Student: How does an antibody hold a surface where exposed tyrosines lie among both acidic and basic side chains? That is the problem posed by this site on a TonB C-terminal domain-containing protein from Flavobacterium.

The target, possibly one domain of that protein: MQNFLFLAIALFAFQMVSAQESTNVQDETIYYTADLEVRPEFYGGMAIFIKFIGTNYQVPDVKNLNGKVLVTFVVEKDGSLTNFKVRKDLGYGTGDEAIRVLKLSPKWKPGVLNGKNVRCAYSLPINVMGKL

The starting antibody Fv: VH: QVQLQQSDAELVKPGASVKISCKASGYSFTEYFAHWAKQKPEQGLEWIGYIFRNSGKFKYNEKFKGKATLTADKSSSTAYMQLNSLTSEDSAVYFCKRIQPDHWGQGTTLTVSS VL: DIQMTQSPASLSVSVGETVTITCRASENIGDDLAWYQQKQGKSPQLLVYAAEVLFDGVPSRFSGSGSGTQYSLKINSLQSEDFGSYYCQHKVFGLNTFGGGTRLEIK

Predicted structure:
């Protein structure tokens, strides 16, 4: 048991050196879409993303509901979506529903700056209209 | 703890050139854009251009082509802006900024006195 | 080139009042709009990005709104520390245009 721990420590030390040489300084910077050379995008384009939202978003049965739900999230370097925040909500669970639907999303094309995939803060307005 | 430290205020004669520096410190990163902006006392902000420190990629606002020259030194983490053929219209505070985080230098006051 | 027309140029108001500053773009700019606050002798500070998203740490009495060509910054229940200048910016990679600014002065 001690011999395996010693070997793991030695391998860890070697991996630490290699990781530092092969990886950038850990960059947790989150860029804004407006500052990117290439903006993050749903695969197939944003028109397909709008259909994805429309197919999955369950509008509450509330008369005269009409407005904007605003959600922000991070598009990660691998295209996964994280760090969801409801910025504007209409009540009735409309903000939470937006997050639920976004969690169903496949990975996006990540944003690009200087030829590298970067983390990006994305702002998504969703127009919600209930029964009139 | 990122800081953008700009060079000191300059008082220069018309027709001269000046070179303003913007040194990044307190944050280790290999690549960033240095953006530059001009602000005259009673006027708003004007974007001048950017330079990408590592590659030297750049873009200028058309108004400043021929007036401003942007350069960068990768080894010192410093961006530079040279202003040529100075006139009183170039008297302003000049800012550098980076896009991540949205952070601005303290500004460099340029006074061109006839 | 996109032009950003900001109004009013200056405004004299009292603490506790509500203020609205507007910014008009010469063409549709989508959500590519930021708002900045600048205290005298200081650098600009980001208040709002993507037209409506409040930057972290900015008091909730600030709000951004608008779309297309018409945008607003609203300050509810003005505080003494809110006096200074305000700028909108069309913010796109490789092209940046500021509004002319609004000086907010204490009455």
């Amino acid at each position: 048991m001690q011999n395996f721990l010693f070997l793991a420590i030695a391998l860890f030390a070697f991996q630490m050196v290699s990781a530092q040489e092969s990886t950038n300084v850990q960059d947790e910077t989150i860029y804004y879409t407006a500052d990117l050379e290439v903006r993050p995008e749903f695969y197939g384009g944003m028109a397909i993303f709008i259909k994805f939202i429309g197919t999955n978003y369950q509008v509450p049965d509330v008369k005269n509901l009409n407005g904007k739900v605003l959600v922000t999230f991070v598009v990660e370097k691998d295209g996964s979506l994280t760090n969801f925040k409801v910025r504007k909500d209409l009540g009735y669970g409309t903000g939470d529903e937006a997050i639920r639907v976004l969690k169903l999303s496949p990975k996006w094309k990540p944003g690009v700056l200087n030829g590298k995939n970067v983390r990006c803060a994305y702002s998504l307005p969703i127009n919600v209209m209930g029964k009139l | 703890q990122v800081q953008l430290q700009q060079s000191d205020a300059e008082l220069v004669k018309p027709g001269a050139s000046v070179k303003i520096s913007c040194k990044a410190s307190g944050y280790s990163f290999t690549e960033y854009f240095a953006h530059w902006a001009k602000q005259k006392p009673e006027q708003g902000l004007e974007w001048i251009g950017y330079i990408f420190r590592n590659s030297g990629k750049f873009k200028y606002n058309e108004k400043f082509k021929g007036k401003a020259t942007l350069t960068a030194d990768k080894s010192s983490s410093t961006a530079y802006m040279q202003l040529n053929s100075l006139t009183s219209e170039d008297s302003a505070v000049y800012f550098c900024k980076r896009i991540q985080p949205d952070h601005w230098g303290q500004g460099t006051t340029l006074t061109v006195s006839s | 080139d996109i032009q950003m027309t900001q109004s009013p140029a200056s405004l004299s108001v009292s603490v506790g009042e509500t203020v609205t500053i507007t910014c008009r773009a010469s063409e549709n700019i989508g959500d590519d709009l930021a708002w900045y606050q600048q205290k005298q002798g200081k650098s600009p500070q980001l208040l709002v990005y993507a037209a409506e998203v409040l930057f972290d740490g900015v008091p909730s009495r600030f709000s951004g709104s608008g779309s297309g060509t018409q945008y607003s910054l609203k300050i509810n229940s003005l505080q003494s520390e809110d006096f200074g200048s305000y700028y909108c910016q069309h913010k796109v990679f490789g092209l940046n245009t500021f509004g002319g600014g609004t000086r907010l002065e204490i009455k």

Tutor: Initially, light Lys91, Asp32 and Glu52 form salt bridges with target Asp35, Arg39 and Lys68, respectively. Heavy CDR3 rests against target Tyr31, and light Tyr49 against target Tyr32. Numbering is sequential along each chain. All structures and outcomes here are computed, not measured, and real binding may differ.

Student: Does light K91R hold the target more firmly than this starting template?

Tutor: No, less firmly, by prediction. In CDR3, light Lys91 touches target Ala34 and pairs with Asp35. Arginine instead lies against target Tyr32, and the pose shifts. Positive charge alone seems insufficient.

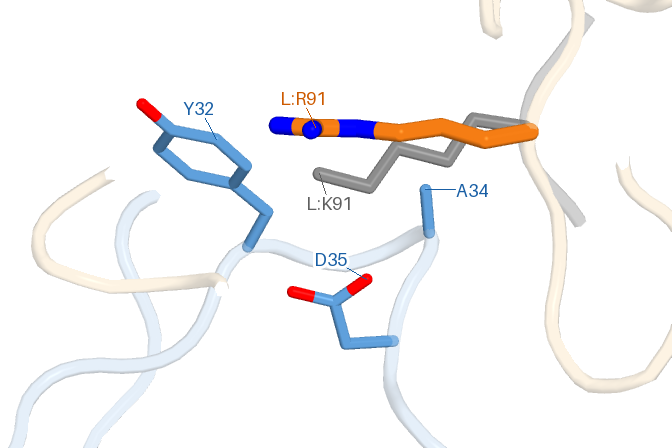
Light K91R near target Tyr32, Ala34 and Asp35, with the old side chain gray, the new one orange and target residues blue. These views use one predicted model apiece and draw its polar contacts as dashes; the description keeps to bonds found in a majority of the models.

Student: Is heavy Q100R a stronger binder, a weaker one, or no different?

Tutor: A far weaker one, as modelled. Heavy Gln100 in CDR3 contacts target Thr29 and Tyr31, whereas the arginine variant has no reliable placement. A long, charged side chain may not fit, but there are no trustworthy contacts to confirm that.

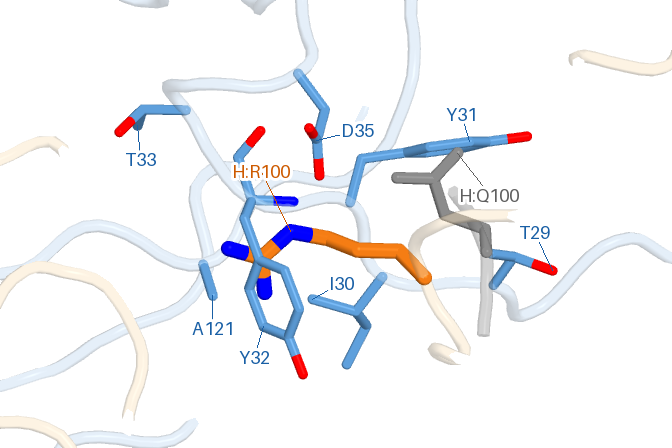
Heavy Q100R, laid onto the template's pose, near target Thr29, Tyr31, Tyr32 and Asp35.

Student: After heavy Y27L and S55N, does binding go down?

Tutor: No, predicted binding goes up, and this becomes the template. In CDR2, heavy Ser55 only grazes target Asn114, while asparagine hydrogen-bonds to it. Light Phe93 also gains contact with target Leu113. Heavy position 27, in CDR1, makes no lasting contact before or after. The amide's longer reach is a plausible cause, but neither mutation is tested alone.

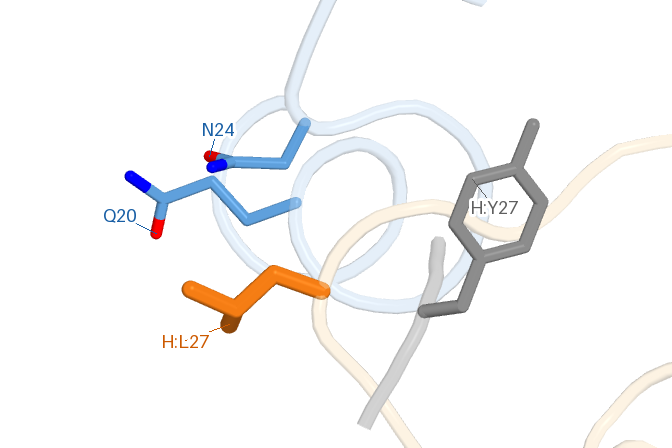
Heavy Y27L near target Gln20 and Asn24, with the old binder laid onto the new pose.

Student: I'm curious whether light F93Q gives a firmer hold.

Tutor: No, the expected hold is looser. Both residues at this CDR3 position make a backbone hydrogen bond to target Ala34 and touch Asp35, Leu36 and Glu37, but glutamine loses Leu113. Heavy-chain contacts with target Tyr31, Leu113 and Asn114 go too. The nonpolar ring probably suits that leucine better than an amide does.

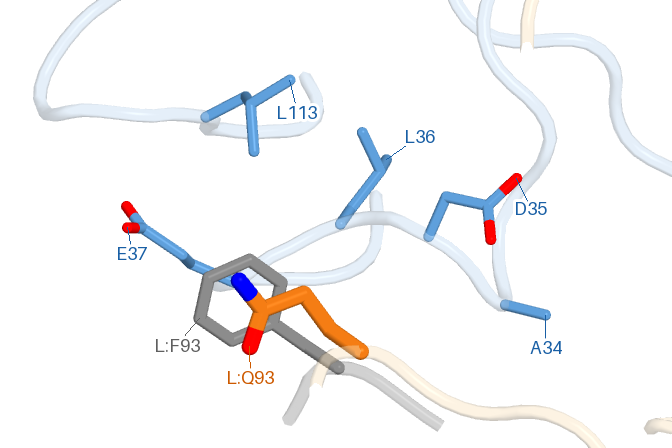
Light F93Q beside target Ala34 through Glu37 and Leu113.

Student: Where does light F55Q belong: stronger, weaker or unchanged?

Tutor: About unchanged in the prediction, so the template stays. Light Phe55 in CDR2 brushes target Tyr32. Glutamine hydrogen-bonds to that tyrosine, which heavy Gln100 now touches too. The new bond may merely repay the cost of shedding water.

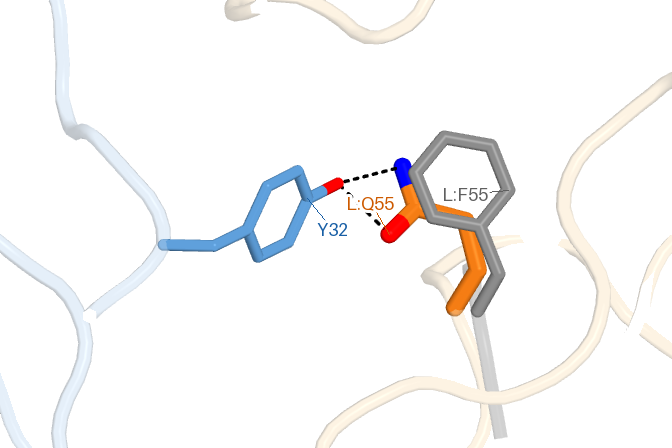
Light F55Q beside target Tyr32.

Student: Does binding fall with light D31N?

Tutor: No, computed binding rises, and the mutation is kept. This CDR1 residue scarcely reaches target Ser123 either way, and heavy Phe52 loses contact with target Leu113, so the contacts don't explain the gain. Removing a negative charge might help.

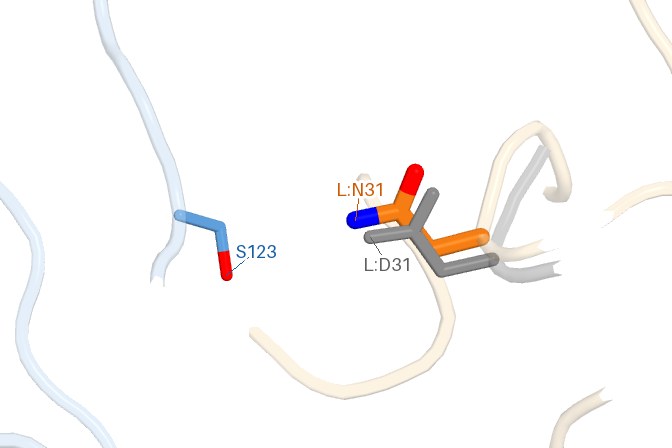
Light D31N beside target Ser123.

Student: Do heavy F52S and Q100W together tighten the grip?

Tutor: No, they are predicted to loosen it. Serine gives up the packing of heavy Phe52, in CDR2, against target Asn114. Like heavy Gln100 in this template, tryptophan touches target Tyr31 and Tyr32 and bonds to the Ile30 backbone, but it loses Thr29. Heavy Phe29 gains contacts, while light Lys91 leaves target Ala34. Either mutation could be responsible.

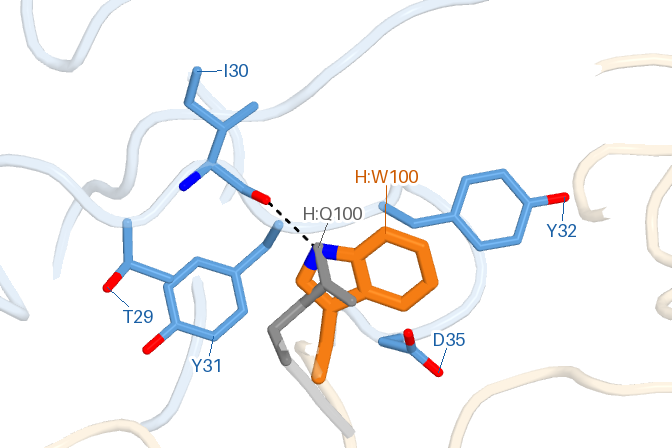
Heavy Q100W near target Thr29 through Tyr32 and Asp35.

Student: Stronger, weaker or the same for light K91Y?

Tutor: Weaker, as modelled. Tyrosine keeps the contact with target Ala34 but cannot form the salt bridge to Asp35, which is the likely cost. Heavy Phe33 also loses target Leu113, and heavy Gln100 loses target Thr29.

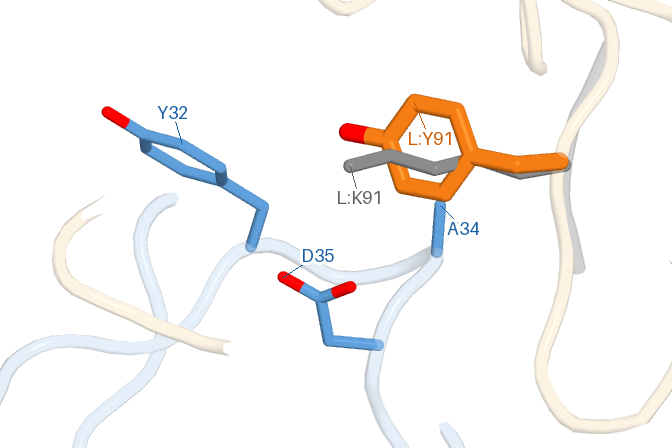
Light K91Y near target Tyr32, Ala34 and Asp35.

Student: With heavy F33L and light Y49F, does binding drop?

Tutor: No, it is expected to stay about level, and neither is kept. At heavy position 33 in CDR1, the smaller leucine only skims target Leu113, where phenylalanine sits snugly. The ring at light framework position 49 still meets target Tyr32. Heavy Phe29 picks up target Leu113, Asn114 and Lys116, perhaps compensating.

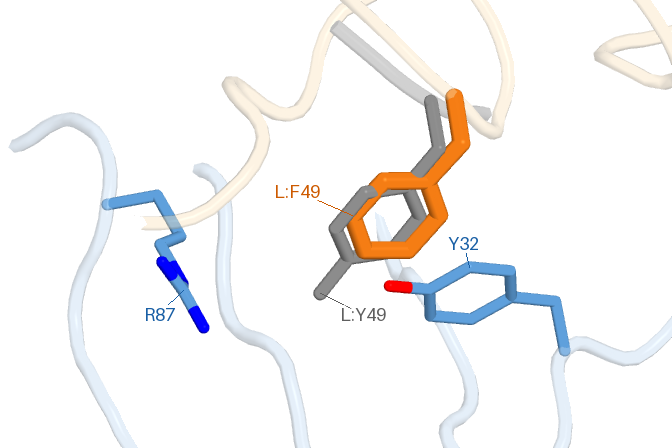
Light Y49F near target Tyr32 and Arg87.

Student: Is the target held more firmly after light K91W?

Tutor: No, less firmly, by prediction. Tryptophan lies against target Tyr32, Ala34 and Asp35 and even hydrogen-bonds to the aspartate. But the salt bridge is gone, and heavy Gln100 loses target Thr29. Extra packing apparently cannot replace lysine's charge pair.

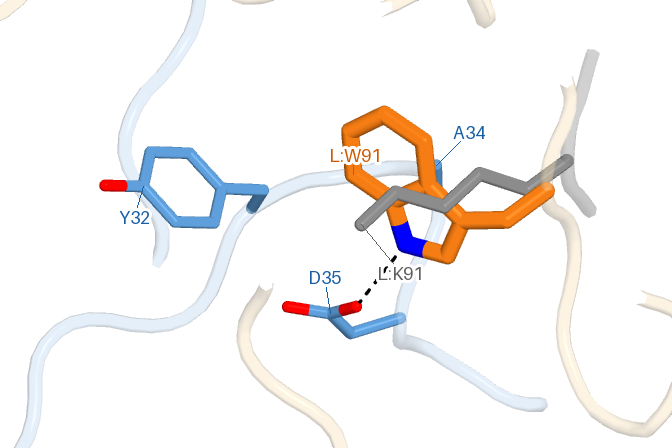
Light K91W near target Tyr32, Ala34 and Asp35.

Student: How would you class light E52Q: stronger, weaker or unchanged?

Tutor: Weaker, as computed. Light Glu52 in CDR2 pairs with target Lys68, while glutamine merely grazes target Leu70. Since the two side chains are similar in size, the lost charge probably matters.

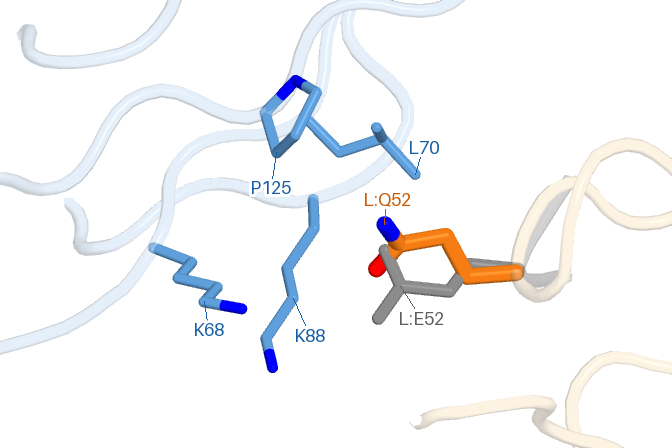
Light E52Q near target Lys68, Leu70 and Lys88.

Student: Does light Y49D lower binding?

Tutor: Yes, predicted binding falls sharply. Light Tyr49 rests against target Tyr32, but the aspartate variant cannot be placed with confidence. A small, charged group is presumably a poor substitute for that ring.

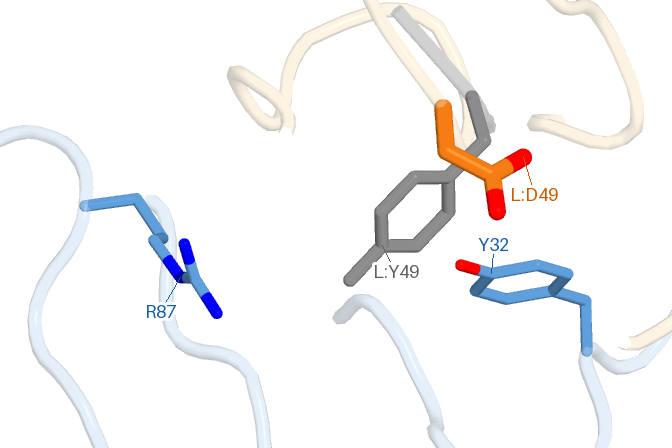
Light Y49D, laid onto the template's pose, near target Tyr32 and Arg87.

Student: Does light Y49F on its own make the hold firmer?

Tutor: No, the modelled hold is weaker. Phenylalanine still touches target Tyr32, but the pose shifts. The hydroxyl may help position the binder, though no particular contact shows how. The same mutation comes out about level alongside heavy F33L, so context seems to count.

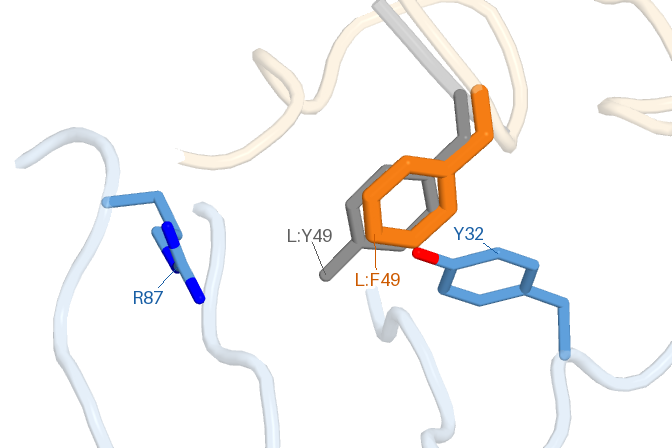
Light Y49F beside target Tyr32 and Arg87.

Student: Which is heavy Q100S: stronger, weaker or no different?

Tutor: Stronger, by prediction, and it joins the template. Glutamine spreads over target Thr29 through Tyr32 and bonds to the Ile30 backbone. Serine keeps target Tyr31, hydrogen-bonds to the Tyr32 backbone, and bonds to Asp35 through both its backbone and its side chain. Heavy Pro101 now meets target Tyr32. A small polar residue seems to let the loop settle closer, even though heavy Asp102 approaches the like charge of target Asp35.

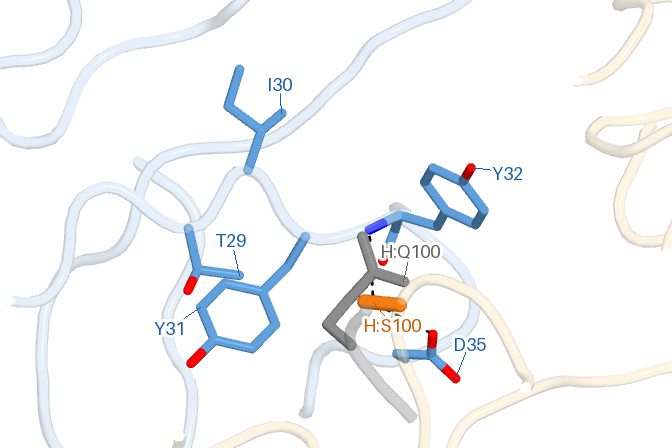
Heavy Q100S near target Thr29 through Tyr32 and Asp35.

Student: After light Y49P and E52D, does binding decline?

Tutor: Yes, it is expected to decline greatly. Proline still touches target Tyr32, and aspartate still pairs with target Lys68. However, heavy Pro101 loses target Tyr32 and light Val53 loses target Arg87. New bonds from heavy Glu31 to target Lys116 and heavy Asn55 to target Asn114 don't rescue it. Proline may distort the backbone, but the two mutations' effects can't be separated.

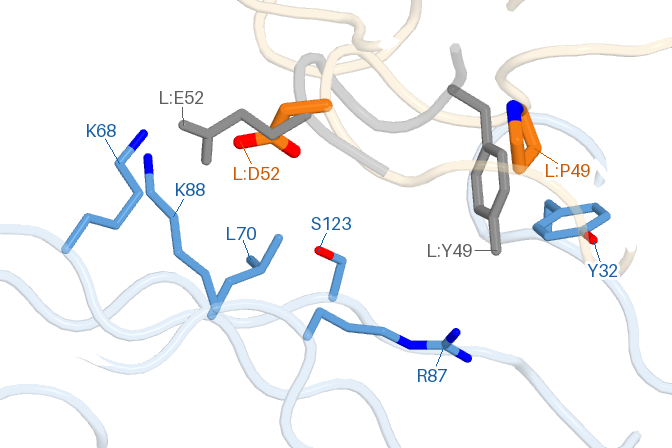
Light E52D and Y49P near target Tyr32, Lys68 and Arg87.

Student: Which design comes out best overall?

Tutor: The one carrying heavy Y27L, S55N and Q100S with light D31N. It is predicted to bind far better than the start, with a confidently modelled interface.

Its sequence: VH: QVQLQQSDAELVKPGASVKISCKASGLSFTEYFAHWAKQKPEQGLEWIGYIFRNNGKFKYNEKFKGKATLTADKSSSTAYMQLNSLTSEDSAVYFCKRISPDHWGQGTTLTVSS VL: DIQMTQSPASLSVSVGETVTITCRASENIGNDLAWYQQKQGKSPQLLVYAAEVLFDGVPSRFSGSGSGTQYSLKINSLQSEDFGSYYCQHKVFGLNTFGGGTRLEIK

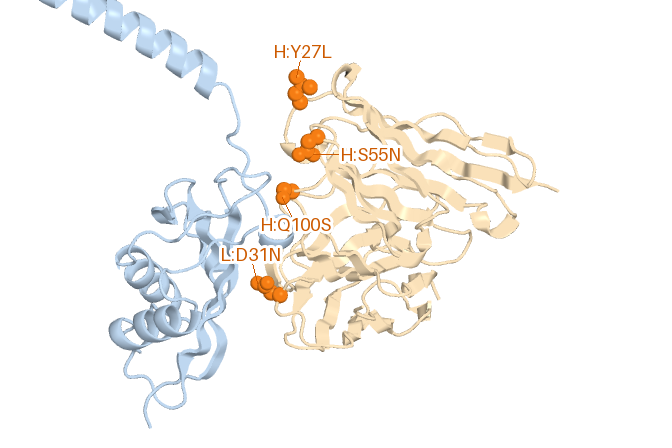
The final complex, with the target pale blue, the binder pale orange and side chains that differ from the start as orange spheres.

Student: So what does this target want from a binder?

Tutor: The predictions favor a close fit around target Tyr31, Tyr32 and Asp35: a small hydrogen-bonding serine at heavy 100, lysine at light 91, and tyrosine at light 49. Around that core, they favor a nonpolar ring at light 93 for target Leu113, glutamate at light 52 for target Lys68, and neutral asparagine over aspartate at light 31.

They argue against arginine at heavy 100, arginine or bulky rings at light 91, and replacing light Tyr49, especially with aspartate. They also discourage giving up the salt bridges to target Asp35 and Lys68, and an added contact or hydrogen bond does not by itself mean better predicted binding.